Reading an antibody interface one replacement at a time

The target is a YbaB/EbfC family DNA-binding protein from Mycobacteriales: MTEPAHFAGAAVSRSGLISVETTETGLPLSISVDPSELGRDPEQLARDIVRLCRQAANRAKLMRRAALTEVGVGEDIMKRLGLPTADAVALQEAAEEDEIGYDPGSWLRTAYE

The starting design is an antibody Fv: VH: EVQLVESGGGLIQPGGSLRLSCAASGLTIQIYDMHWVRQAPGKGLEWVSVLQVLGSTYYADSVKGRFTISRNNSKNTLYLQMNSLRAEDTAIYYCARLKGVPGHSWGQGTLVTVSS VL: DIQMTQSPSSVSASVGDRVTITCRASQGIDNYLAWYQQKPGKAPQLLIYAASRLQSGVPPRFSGSGSGTDFTLTITSLQPEDFASYYCQQYYSRTSYTFGGGTKVEIK

This is the structural model for those sequences.
Amino acid sequence: MTEPAHFAGAAVSRSGLISVETTETGLPLSISVDPSELGRDPEQLARDIVRLCRQAANRAKLMRRAALTEVGVGEDIMKRLGLPTADAVALQEAAEEDEIGYDPGSWLRTAYE
Amino acid sequence: EVQLVESGGGLIQPGGSLRLSCAASGLTIQIYDMHWVRQAPGKGLEWVSVLQVLGSTYYADSVKGRFTISRNNSKNTLYLQMNSLRAEDTAIYYCARLKGVPGHSWGQGTLVTVSS
Amino acid sequence: DIQMTQSPSSVSASVGDRVTITCRASQGIDNYLAWYQQKPGKAPQLLIYAASRLQSGVPPRFSGSGSGTDFTLTITSLQPEDFASYYCQQYYSRTSYTFGGGTKVEIK
């Protein structure tokens, strides 16, 4: 009863121009888009929003994982609940950011350069 | 309404330690990157540290090895543990969220004075 | 770290003047640049993000321009409440969020 509260997560685009919050399942709770993004290719904007929603959902699952760890839930149960580890989420997010390629000097550039 | 309230500043001798706290309301700090920024009296803003959502921490070179950023999720509170303090660490310390639409937020700051 | 070089360090100006502040990054940062205003005894407040987008509630006399390495903040008709310090800040790096050295705008 307590409260297995709904856990929410958030993600923000690198420019800060798109922000999302979602539930653990990816249901959008809010999507904020700066008007300058509305001049972009709509398909690319849509793909960015989907990527951010996936990131937010995974981050919400990490909040649930942390709450369950606090009460002693073991890793086997975490796997059955579909809760990713922080390392797995970090690897997924890094792979998604490599396709954008905007870090100075240490990253591969995307074909869009 | 988002509020960030820093505390824990004070007067300390060189070599000492302090822990700063930033209590947040209206914002769940676990789901955003959170920062400390400092400002020495009469000087400009200096970025100090970030705690990223996924747990990675990064620090300015001037404080690396001496300062540690952390959070307590159940208290919705960000911390900065400052060890081996030096006179040049004298500053007002702000906690902040520095990216997003909507939502830049800064606390009011807490003063740390390091003097013999 | 990406260095941010801001100039001038101070400006003396009168109400109604145009004030221009520049910020140069040591490498390309696209448009990932913010401008902040800070009045004495107060926390900084965001004026401009993404180099040129005004934060909600910021008067239109403030404008930002530039991309890559060279950025400009302009106040087109200075008002009494604009006497403050101004800082640029890059957020291109995810691991270091460096600020420019600041520009103090003072009444002449």

The site spans strand residues such as Ala10 and Ser19, a loop from Arg14 to Leu17, nearby Asp34, and helices carrying Arg59, Met63 and Glu93. Binder residues take the prefix H: (heavy) or L: (light), numbered sequentially along each chain, and unprefixed residues are the target's. However believable, every structure and binding effect here is computed, not measured. Each step is compared with the working design, the best so far.

H:Val101 rests on Leu17 and hydrogen-bonds to Ser19 through its backbone, while L:Tyr91 touches Ser15 and bonds to its backbone. What does H:V101A/L:Y91T do? Predicted affinity is lower, and no reliable pose emerges. Both side chains shrink, so either may leave a gap against the loop.

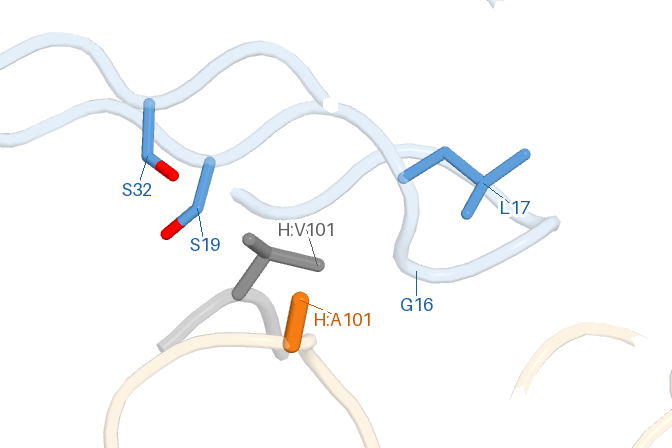
H:V101A near Leu17 and Ser19, with the old side chain gray, the new one orange and target residues blue. Only one of the repeated predictions is pictured each time, with dashes for its possible hydrogen bonds; a bond that most other predictions lack is treated as absent in the text.

L:Tyr32 lies against Arg14 and Ser15, and L:Ala50 against Leu17. How does L:Y32R/L:A50D fare? Predicted affinity is far lower, with an uncertain pose. Positive charge beside Arg14 and a carboxylate against hydrophobic Leu17 are both plausible causes.

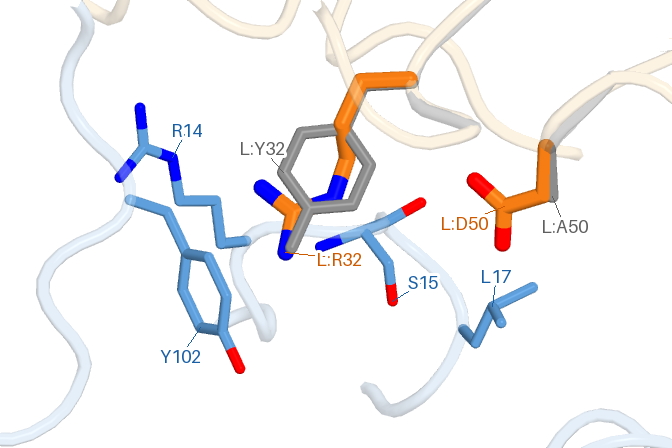
L:Y32R/L:A50D laid onto the earlier pose, near Arg14, Ser15 and Leu17.

What if only that tyrosine changes, with L:Y32K? Again predicted affinity is far lower and the pose unreliable. This single replacement suggests that a flexible cation is a poor substitute for a ring beside Arg14.

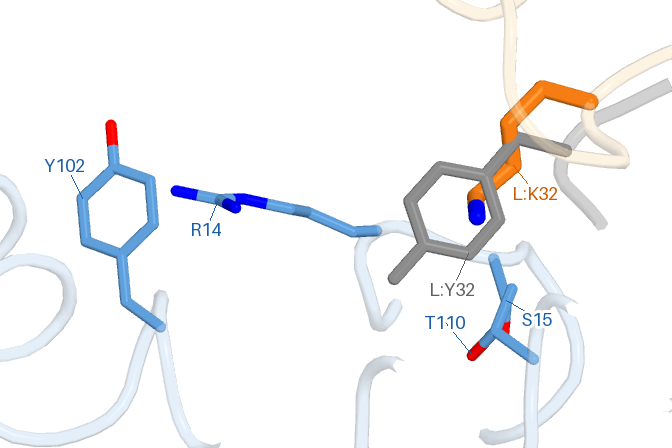
L:Y32K near Arg14 and Ser15.

Where does H:V101I/L:Y32H lead, changing the valine on Leu17 and the tyrosine on Arg14 and Ser15? Predicted affinity is higher, and both replacements enter the working design. H:Ile101 keeps the valine's contacts and adds Gly16, Ser32 and Asp34, while L:His32 keeps the tyrosine's partners. The extra carbon of isoleucine may fill spare room, though the two effects cannot be separated.

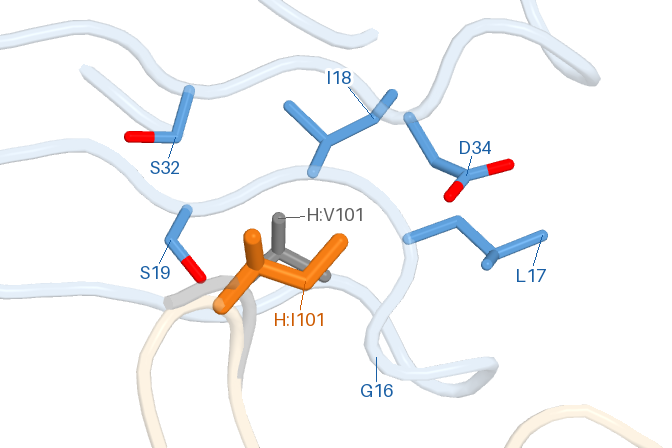
H:V101I with Gly16, Leu17, Ser19, Ser32 and Asp34.

H:Ile31 sits against Gly9, Ala10 and Met63. What comes of H:I31H? This gives higher predicted affinity and is carried forward. Histidine retains all three neighbours, reaches Ala8 and hydrogen-bonds to its backbone. A ring with polar nitrogens probably suits a strand whose small residues leave the backbone accessible.

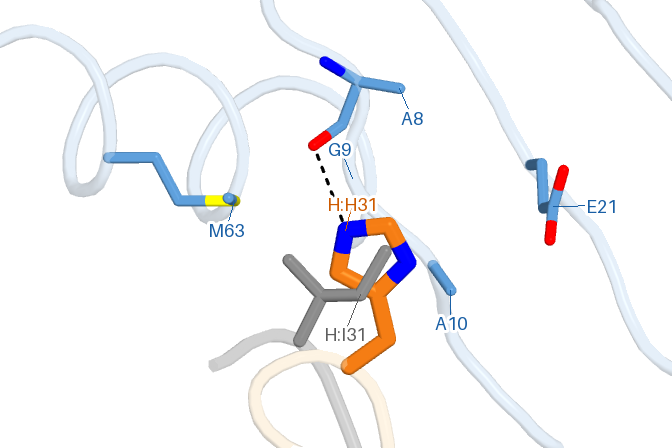
H:I31H with Ala8, Gly9, Ala10 and Met63.

Now take that histidine, along with the isoleucine covering Leu17 and Ser32 to Asp34. What follows from H:H31E/H:I101A? Predicted affinity is much lower, and no dependable pose is found. Alanine probably gives up hydrophobic packing, and glutamate may be repelled by nearby Glu21.

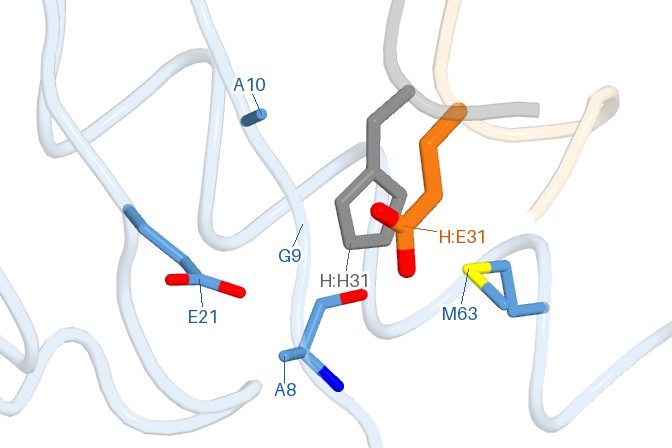
H:H31E near Ala8, Ala10, Glu21 and Met63.

H:Gln30 touches Met63, whereas L:Asp30 has no lasting target contact. What is the effect of H:Q30K/L:D30L? The pair has far lower predicted affinity. The lysine still touches Met63 and the leucine finds no partner, but H:His31 loses Gly9 and L:Arg94 comes near the like-charged Arg59. Making the binder more positive may hurt, though the local contacts explain little.

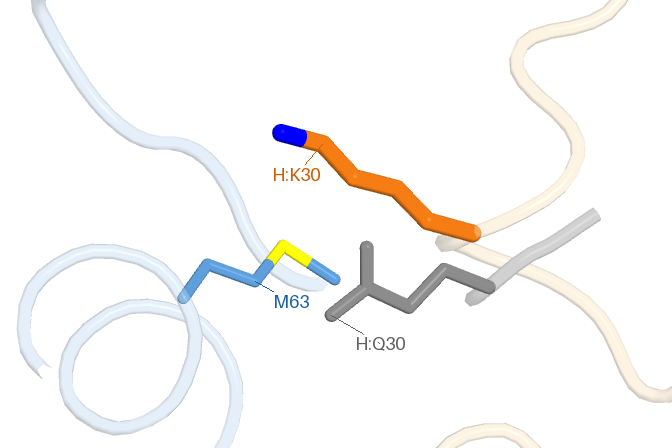
H:Q30K beside Met63.

H:Lys99 lies along Val12 and Gly16 and bonds to the Arg14 backbone, as H:His31 does to that of Ala8. What happens with H:H31I/H:K99Q? Predicted affinity is lower. The pose moves, both hydrogen bonds disappear, and the glutamine only grazes Val12. The reversal at H:31 undoes an earlier gain, so the cost of losing lysine is unclear.

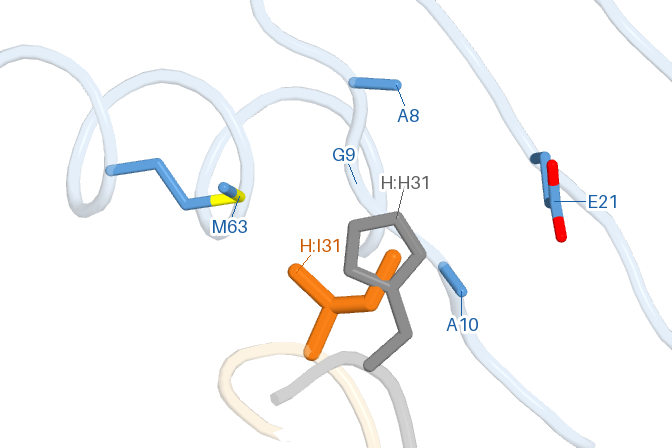
H:H31I with Ala8, Gly9, Ala10 and Met63.

Neither L:Asp30 nor L:Tyr92 holds the target steadily in the working design. How does L:D30N/L:Y92S turn out? Predicted affinity is far lower. The serine's backbone bonds to Arg14 and the asparagine stays free, while H:Lys99 loses Val12 and L:Tyr49 loses its packing on Asp34. The old residues may support the interface indirectly, and a new hydrogen bond is no guarantee of improvement.

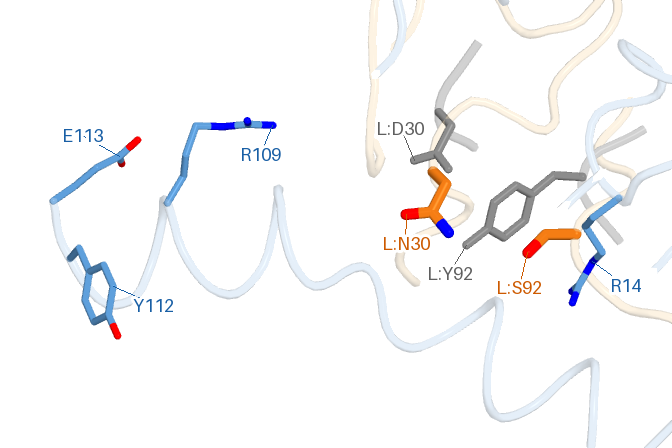
L:D30N/L:Y92S near Arg14, Arg109 and Tyr112.

H:Lys99 and L:His32 both meet the loop around Arg14. What does H:K99G/L:H32R bring? It brings much lower predicted affinity. Glycine makes no stable contact, and the arginine lies against Arg14 without reaching Ser15. A lost anchor and charge repulsion could each contribute.

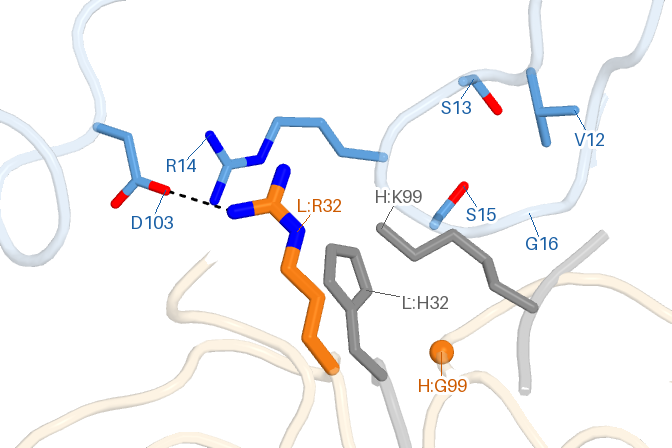
H:K99G/L:H32R with Val12, Arg14, Ser15 and Gly16.

H:Pro102 just brushes Ser32. Does H:P102L matter? Predicted affinity is lower, although leucine brushes Ser32 too. The contacts give no explanation, but proline's rigidity may help position neighbouring H:Ile101.

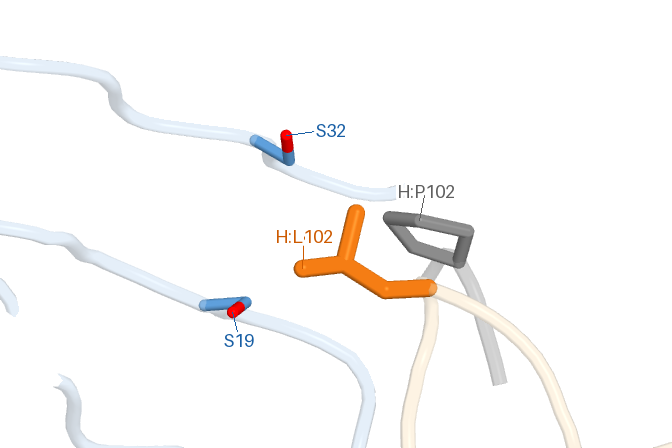
H:P102L near Ser19 and Ser32.

H:Ile101 covers Leu17, Ser32, Val33 and Asp34, with its backbone bonded to Ser19. What about H:I101Q alone? Predicted affinity is far lower. The binder shifts, glutamine merely skims Gly16, and H:His31 loses Gly9 and Ala10. A branched hydrophobic side chain here appears to seat the wider interface in a way that a polar amide cannot.

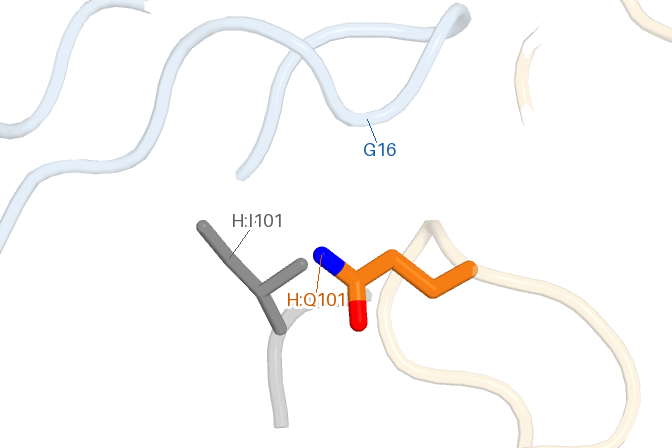
H:I101Q near Gly16, with the old binder laid onto the new pose.

L:His32 rests on Arg14 and Ser15. What does L:H32R do by itself? The result is far lower predicted affinity. The arginine loses Ser15 and presses its positive charge close to Arg14. Repulsion is the likely reason, consistent with every lysine or arginine tried here.

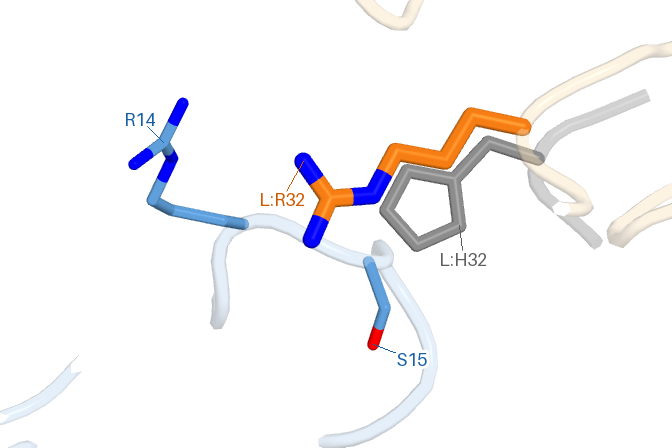
L:H32R with Arg14 and Ser15.

H:Lys99 bonds to the Arg14 backbone, and L:Arg53 touches Ser36 and forms a salt bridge with Asp34. How does H:K99Y/L:R53W compare? Predicted affinity comes out lower. Tyrosine keeps only Gly16, and tryptophan lies on Pro35 and Ser36. Aromatic bulk apparently fails to repay the lost hydrogen bond and salt bridge.

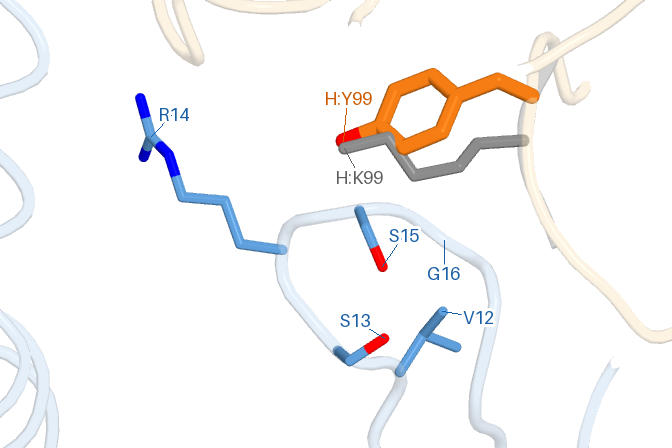
H:K99Y with Val12, Arg14 and Gly16.

H:Leu54 meets Val89, Ala90 and Glu93, while L:Tyr91 now only grazes Arg14 and Ser15. What results from H:L54W/L:Y91D? Predicted affinity is higher, and the working design takes both. Tryptophan adds Leu62 and a hydrogen bond to Glu93, while the aspartate has no steady partner. As the pose shifts, H:His31 trades its Ala8 bond for bonds to Ala10 and Arg59. The indole plausibly fills the space between helices, but its share is not isolated.

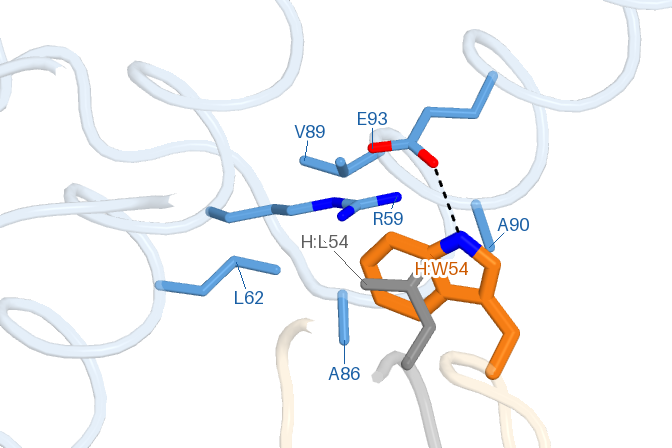
H:L54W with Leu62, Val89, Ala90 and Glu93.

H:His31 now touches Gly9, Ala10, Arg59 and Met63, and H:Ser56 has a faint contact with Thr110. Where does H:H31R/H:S56G leave things? Predicted affinity is far lower. Arginine bonds to the Ala8 backbone and forms a salt bridge with Glu21, but gives up Gly9, Ala10 and Arg59. Glycine holds nothing, and in the shifted pose H:Trp54 loses Leu62. The lost fit may outweigh the new charge pair.

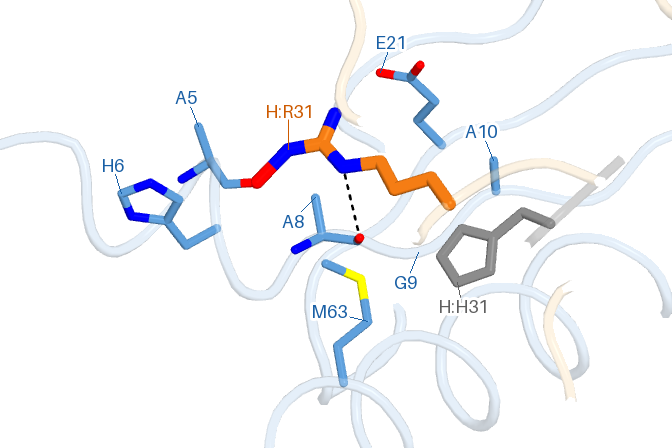
H:H31R with Ala8, Ala10, Glu21 and Met63.

With the same histidine spanning strand and helix, and L:Thr95 scarcely reaching Thr110, what does H:H31W/L:T95K do? Predicted affinity is about the same, so the working design stands. The pose shifts, tryptophan lies on Arg59, Leu62 and Met63, and the lysine grazes Gly105. Packing on the helix may offset the lost strand contacts.

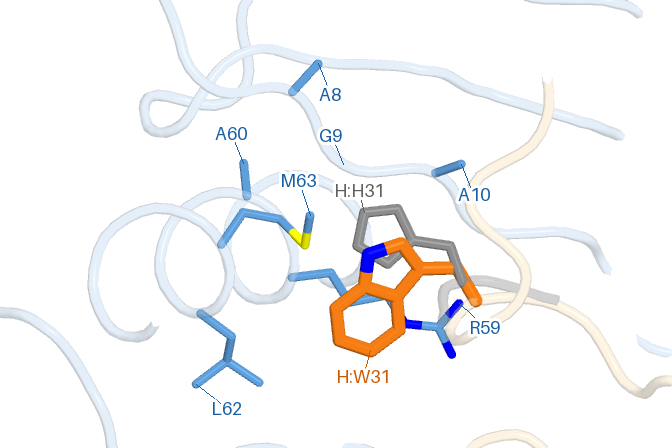
H:H31W with Ala10, Arg59, Leu62 and Met63.

The best design overall carries H:I31H/H:L54W/H:V101I/L:Y32H/L:Y91D, with a confidently modelled interface and far higher predicted affinity than the start: VH: EVQLVESGGGLIQPGGSLRLSCAASGLTIQHYDMHWVRQAPGKGLEWVSVLQVWGSTYYADSVKGRFTISRNNSKNTLYLQMNSLRAEDTAIYYCARLKGIPGHSWGQGTLVTVSS VL: DIQMTQSPSSVSASVGDRVTITCRASQGIDNHLAWYQQKPGKAPQLLIYAASRLQSGVPPRFSGSGSGTDFTLTITSLQPEDFASYYCQQDYSRTSYTFGGGTKVEIK

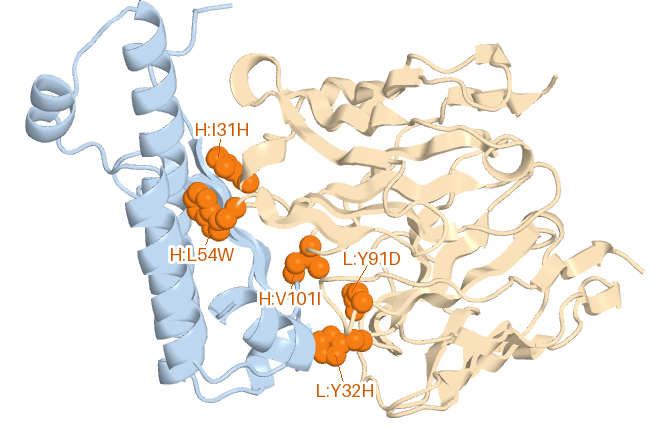
The final complex, target pale blue and binder pale orange, with side chains that differ from the start as orange spheres.

For this target, the predictions favor a branched hydrophobic residue at H:101 over Leu17, and a ring at H:31 near Met63, where histidine also bonds to the strand backbone. Both rest partly on single replacements. Tryptophan at H:54, between Leu62 and Glu93, is supported only together with L:Asp91. Paired replacements also argue for keeping H:Lys99 on the Arg14 backbone and L:Arg53 at Asp34, which L:Tyr49 holds as well.

The predictions favor histidine or tyrosine at L:32 and count strongly against lysine or arginine there, beside Arg14. They also discourage glutamine at H:101 and, less directly, alanine there or a charge at H:31. Even residues with little contact, such as H:Pro102 and the pair L:Asp30 and L:Tyr92, appear worth keeping.